# Mutating a nanobody against a Microbacteriaceae toxin

An arginine stood out at this site on a Microbacteriaceae toxin, offering a positive charge right beside a phenylalanine on the same strand. The binder was a nanobody. All structures and binding effects described here were computed, and none was measured in a lab.

Target sequence: MEYTEAVALDWAESAEKHYPIADGVHAIQHKRFFLAGFDVDPETGEVVDLVIGPARDGQLLEVFVHRRSPRIVYIFHVLHFRPRTKSRAQAIIAARHDKEGNT

Starting nanobody: QVQLQESGGGLVQPGGSLRLSCAASGSVSGLYLMGWYRQAPGKQRELVAAISIGGSTDYADSVKGRFTISRDNAKNTVYLQMNSLKPEDTAVYYCTAFHTLELRQYWGQGTQVTVSS

The predicted pose of the binder on its target:
Amino acid sequence: MEYTEAVALDWAESAEKHYPIADGVHAIQHKRFFLAGFDVDPETGEVVDLVIGPARDGQLLEVFVHRRSPRIVYIFHVLHFRPRTKSRAQAIIAARHDKEGNT
Amino acid sequence: QVQLQESGGGLVQPGGSLRLSCAASGSVSGLYLMGWYRQAPGKQRELVAAISIGGSTDYADSVKGRFTISRDNAKNTVYLQMNSLKPEDTAVYYCTAFHTLELRQYWGQGTQVTVSS
């Protein structure tokens, strides 16, 4: 699913802690990479998707979102793209590539 | 490792045209998205245009209708055709590419575009 199909963006106030929400929105709109099912929120059970994309100045960000209802994207994390997030994403990609037919 | 080399910048009068090129070399098979950013003196770097390996394009609002991005996958080269140039287009233009397996953004050294009477 492409986030360009979303009808609405919403966000947690905490998602603005490190970057203006406009940079998180920019990163989604101009995404370089998307990984569905990156994590699961342990309290709510909601699936966490990862977007890797640029801030308005081109700095690479990691953005975590929940897909709520059919067309609402909820942003709850916007931060510079961290080495740990990169390593975790690469491990997930590798595991899915090795599991022929499971995805 | 990916290397990006820009060319085609220069001095042009308002209303003129320039065509920028950016050739990618090295580990080019993973380059999903290529594009251009620009930075004017005293301003933040900003997106100009991007193009996916499949040809989908994206443009900053300030350049829509004037600039066209294109890509030659056989040559691993991206082009930016800049028409109807304005003084506010004056900037250093940076080629950029994202490698999907490395999850890494690469940048060129930049090429100067100056639009002046």

Numbering runs sequentially along each chain, not by an antibody scheme. The nanobody's CDR3 lay against the target's Arg32, Phe33 and helical Lys86 and Gln90, while its framework met target Asp57 and Gly58. Each candidate was built on the incumbent, the best design so far, and compared with it.

## L33T/T96K

Binder Leu33 in CDR1 rested against target Arg32, which Thr96 in CDR3 only grazed. The pair was predicted to be very harmful, and no reliable pose emerged. Lysine near arginine may have caused repulsion, though neither mutation was tried alone.

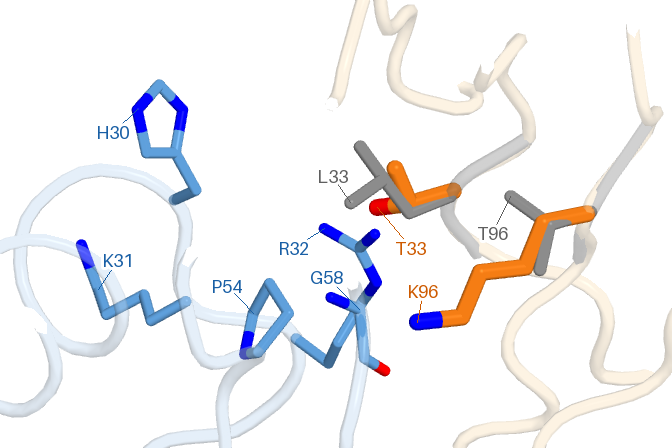
L33T/T96K overlaid on the earlier pose near target Arg32, with old side chains gray, new ones orange and target residues blue. Only one of the repeated predictions is pictured each time, with dashes for its possible hydrogen bonds; the text counts only contacts that most of the models share.

## D58A/E102Q

Asp58 in CDR2 hydrogen-bonded to target His30, and the backbone of Glu102 in CDR3 to target Lys86 and Gln90. This candidate came out far behind in the prediction, with its placement uncertain. Removing acidic groups may have been costly at a site bearing arginine and lysine.

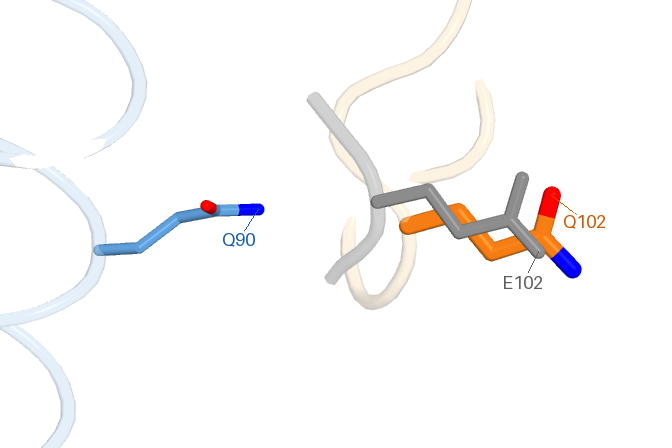
E102Q overlaid on the earlier pose beside target Gln90.

## R104Y/Q105N

In CDR3, Arg104 brushed target Lys86 and Gln105 hydrogen-bonded to target Arg32. Changing both was predicted to do great harm. No dependable complex was modelled, leaving the bulky ring and the shortened amide both under suspicion.

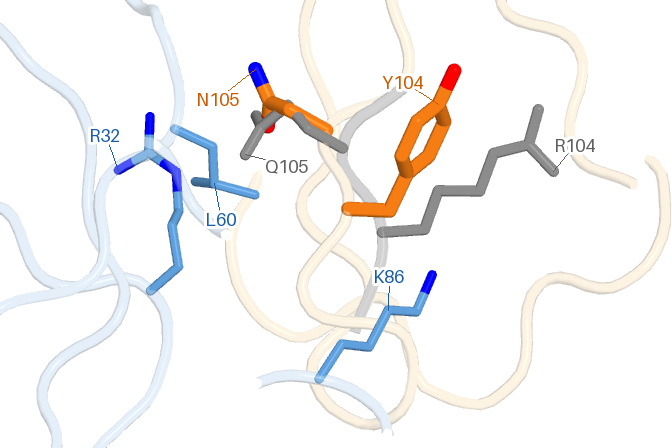
R104Y/Q105N overlaid on the earlier pose with target Arg32, Leu60 and Lys86.

## E102D

This mutation shortened binder Glu102, whose backbone bonded to target Lys86 and Gln90, while keeping its charge. It came out behind in the prediction and had no trustworthy pose. Backbone contacts do not explain that, but charge alone was apparently not enough.

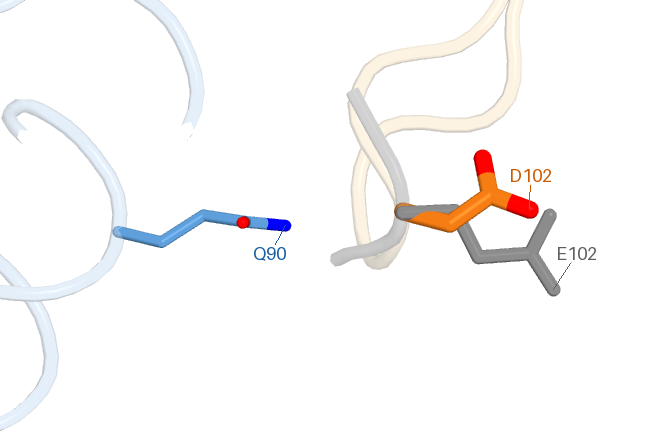
E102D beside target Gln90.

## T100D

Thr100 in CDR3 had no consistent partner on the target. Aspartate there was predicted to be helpful, and the candidate became the incumbent.

Asp100 merely grazed target Phe33. Elsewhere, binder Gln44 gained contact with target Asp57, and binder Gln105 now bonded to the backbone of target Gly58 and leaned on Leu60. The benefit may have been indirect, through loop shape or overall charge.

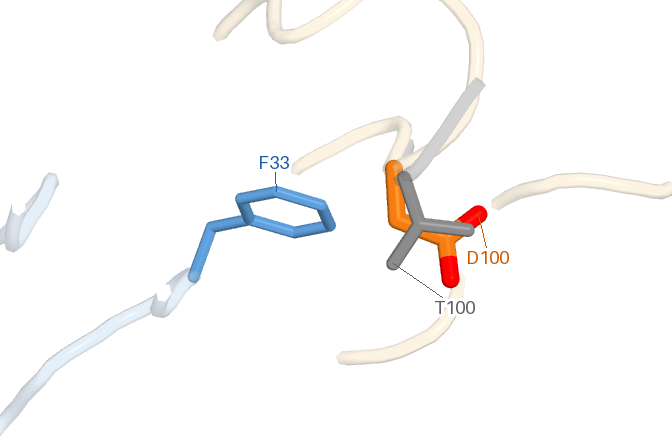
T100D beside target Phe33.

## L103V

In the incumbent, Leu103 of CDR3 nestled among target Phe33, Ile52, Phe81, Lys86 and Gln90. Valine fell far behind in the prediction and could not be placed reliably. It probably lacked the reach to fill this largely hydrophobic pocket.

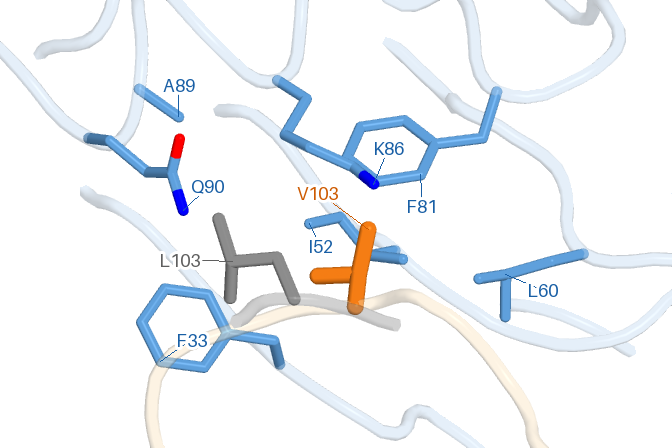
L103V overlaid on the earlier pose among target Phe33, Ile52, Phe81, Lys86 and Gln90.

## F98L

Phe98 in CDR3 covered target Arg32, Phe33, Ile52 and Leu60. Leucine was predicted to be very harmful, leaving the pose unresolved. Although still hydrophobic, it lacks the broad ring that likely suited the neighboring arginine and phenylalanine.

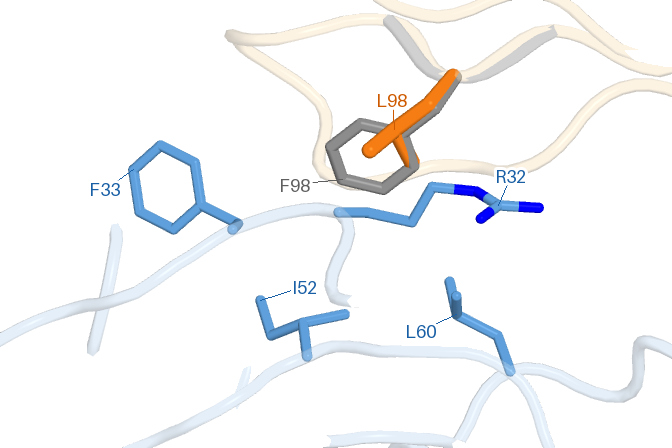
F98L overlaid on the earlier pose against target Arg32, Phe33, Ile52 and Leu60.

## L101G/L103I

Binder Leu101 made a backbone hydrogen bond to target Gln90, and Leu103 occupied the pocket by target Phe81. The prediction put this candidate far behind, without a convincing pose. Glycine may have loosened the loop, or isoleucine, branched near the backbone like valine, may have fitted poorly.

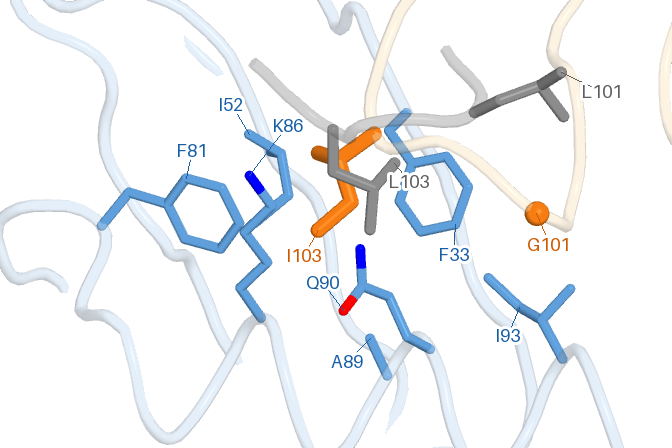
L101G/L103I near target Phe33, Ile52, Phe81 and Gln90.

## E102I

The incumbent's Glu102 bonded through its backbone to target Gln90. A large loss was predicted for isoleucine, and the binding mode was unclear. Since isoleucine offers the same backbone groups, glutamate's side chain may have supported the loop's shape.

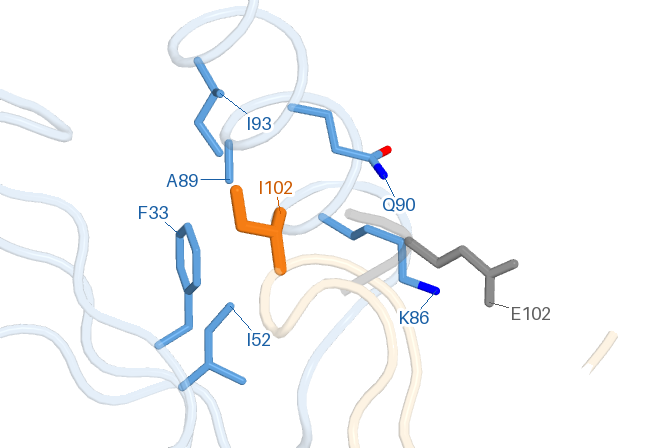
E102I overlaid on the earlier pose near target Lys86, Gln90 and Ile93.

## L33M/L101N

Binder Leu33 lay against target Arg32, and the backbone of Leu101 bonded to target Gln90. Together the mutations were predicted to be very harmful. With no credible pose, the contacts could not show which was responsible.

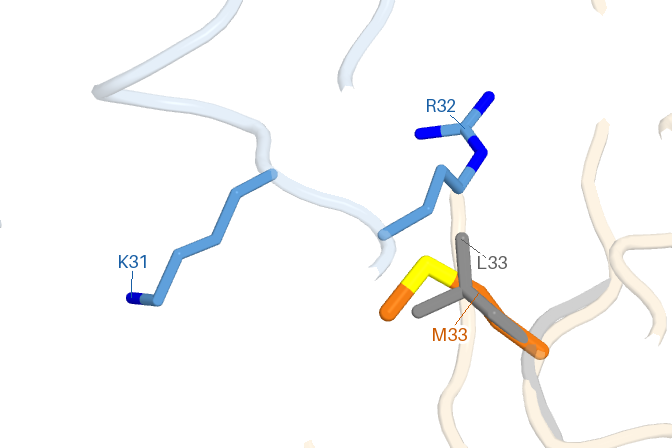
L33M overlaid on the earlier pose beside target Lys31 and Arg32.

## L33E/R104Q

Binder Leu33 offered target Arg32 only nonpolar contact, and binder Arg104 skimmed the like-charged target Lys86. This candidate came out ahead in the prediction and became the incumbent, retaining Asp100.

Glu33 still lay against Arg32 and added a salt bridge to it, while Gln104 hydrogen-bonded to Lys86. Better charge matching was a plausible reason, though the credit could not be divided.

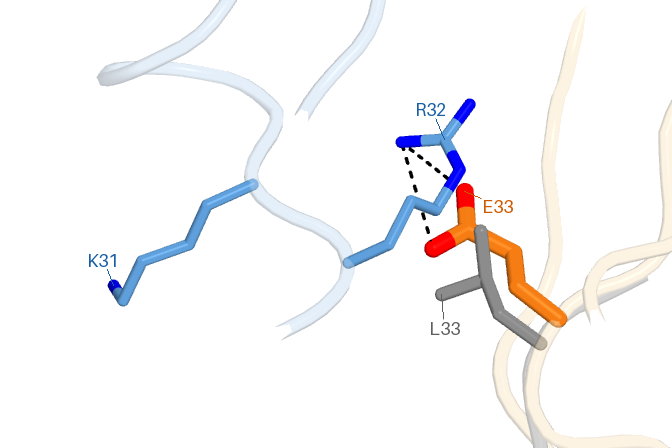
L33E beside target Lys31 and Arg32.

## F98D/L101K

Binder Phe98 sat on target Arg32, Phe33 and Leu60, while Leu101 now made only glancing contact with target Gln90. The pair landed far behind in the prediction, with no settled pose. Losing the ring was a likely cause, as with F98L, and lysine's charge may have contributed.

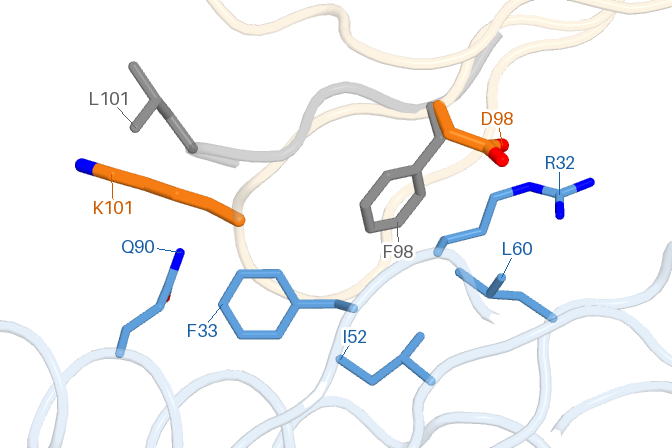
F98D/L101K overlaid on the earlier pose with target Arg32, Phe33, Leu60 and Gln90.

## E102T/Q104Y

Binder Glu102 held target Gln90 through its backbone, and Gln104 hydrogen-bonded to target Lys86. These mutations were predicted to be very harmful and gave no reliable arrangement. That agreed with the earlier losses on replacing Glu102, although tyrosine could also have been at fault.

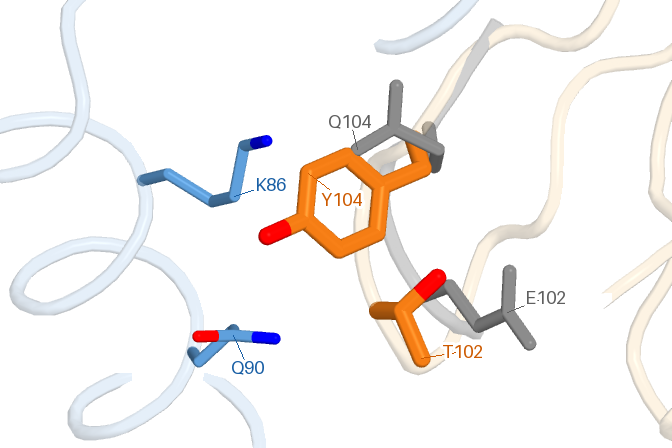
E102T/Q104Y near target Lys86 and Gln90.

## Q104R/Q105N

Binder Gln104 bonded to target Lys86, while Gln105 bonded to the backbone of target Gly58 and touched Leu60. The candidate came out far behind in the prediction.

Arg104 only brushed Leu60 and Lys86. Asn105 kept the Leu60 contact but bonded to target Arg32 instead, and binder Glu102 lost its bond to target Gln90. Restored positive charge and a shorter amide may together have unsettled CDR3.

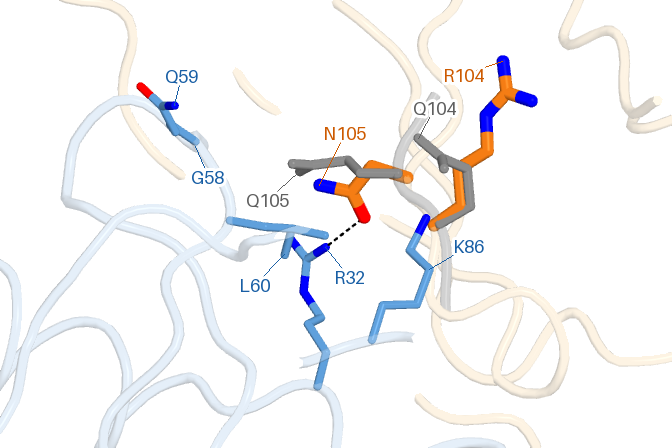
Q104R/Q105N among target Arg32, Gly58, Leu60 and Lys86.

## I53S/D58P

In CDR2, Ile53 had no lasting target contact and Asp58 hydrogen-bonded to target His30. The pair was predicted to be helpful and was carried into the incumbent.

Ser53 likewise had no steady partner, while Pro58 rested against His30, so the hydrogen bond appeared dispensable. Proline's ring may have suited the histidine, but these contacts did not clearly explain the gain, and serine may have shared in it.

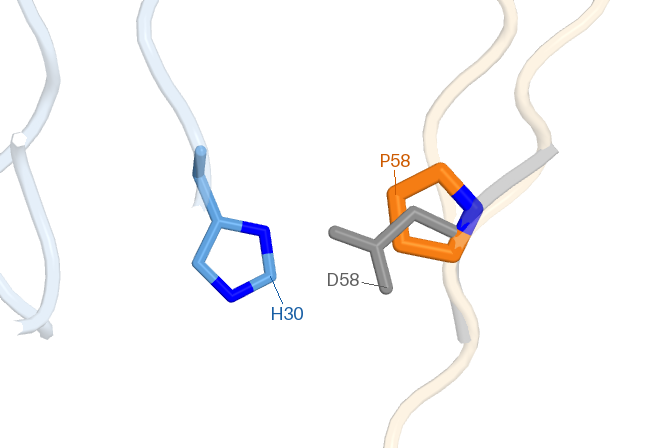
D58P beside target His30.

## E33L/L103V

Binder Glu33 formed the salt bridge with target Arg32, and Leu103 filled the pocket lined by target Phe33, Ile52 and Phe81. The prediction placed this candidate far behind, with its pose in doubt. L103V had already been very harmful alone, so the cost of losing the salt bridge remained unknown.

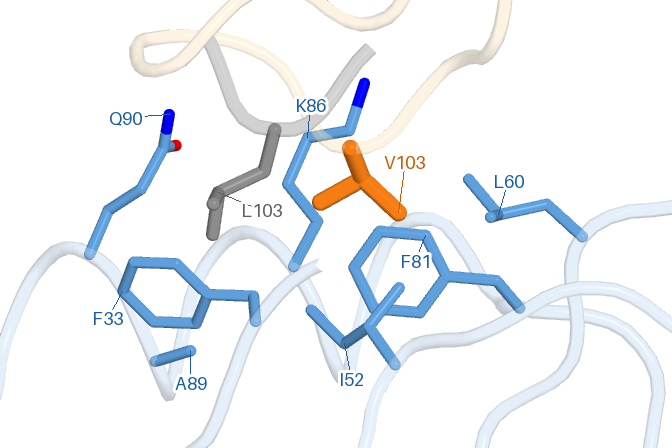
L103V overlaid on the earlier pose among target Phe33, Ile52, Phe81 and Lys86.

## What the predictions favored

The best design carried L33E/I53S/D58P/T100D/R104Q. It came out far ahead of the starting nanobody in the prediction, with a confidently modelled interface.

Final nanobody: QVQLQESGGGLVQPGGSLRLSCAASGSVSGLYEMGWYRQAPGKQRELVAAISSGGSTPYADSVKGRFTISRDNAKNTVYLQMNSLKPEDTAVYYCTAFHDLELQQYWGQGTQVTVSS

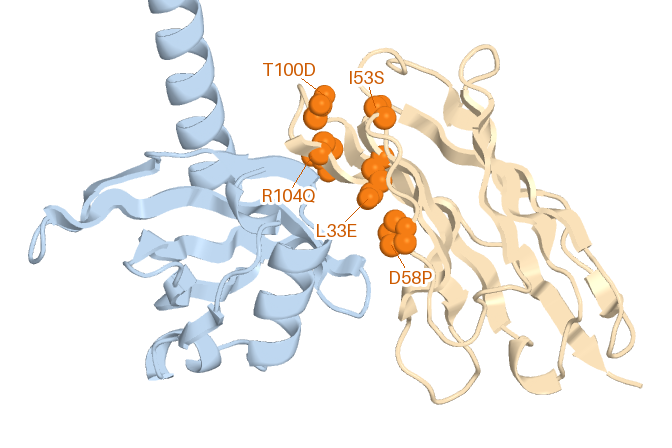
The final complex, with the target pale blue, the binder pale orange and the mutated side chains as orange spheres.

The predictions favored a hydrophobic center in CDR3: an aromatic ring at binder position 98 over target Arg32 and Phe33, and leucine at 103 reaching toward target Ile52 and Phe81. Binder Leu101 and Glu102 held target Gln90 by their backbones, and no replacement of Glu102 was tolerated.

Around that center, they favored acidic or neutral polar binder residues: Asp100, Glu33 facing target Arg32, Gln104 at target Lys86 and Gln105 at target Gly58. Binder Pro58 met target His30. Of these, only Asp100 was tested alone. Framework Tyr37, Arg45 and Trp107 contacted target Asp57 or Gly58 but were never varied.

The predictions argued against shrinking binder Phe98 or Leu103, replacing Glu102 and, less certainly, adding positive charge near the target's Arg32 and Lys86.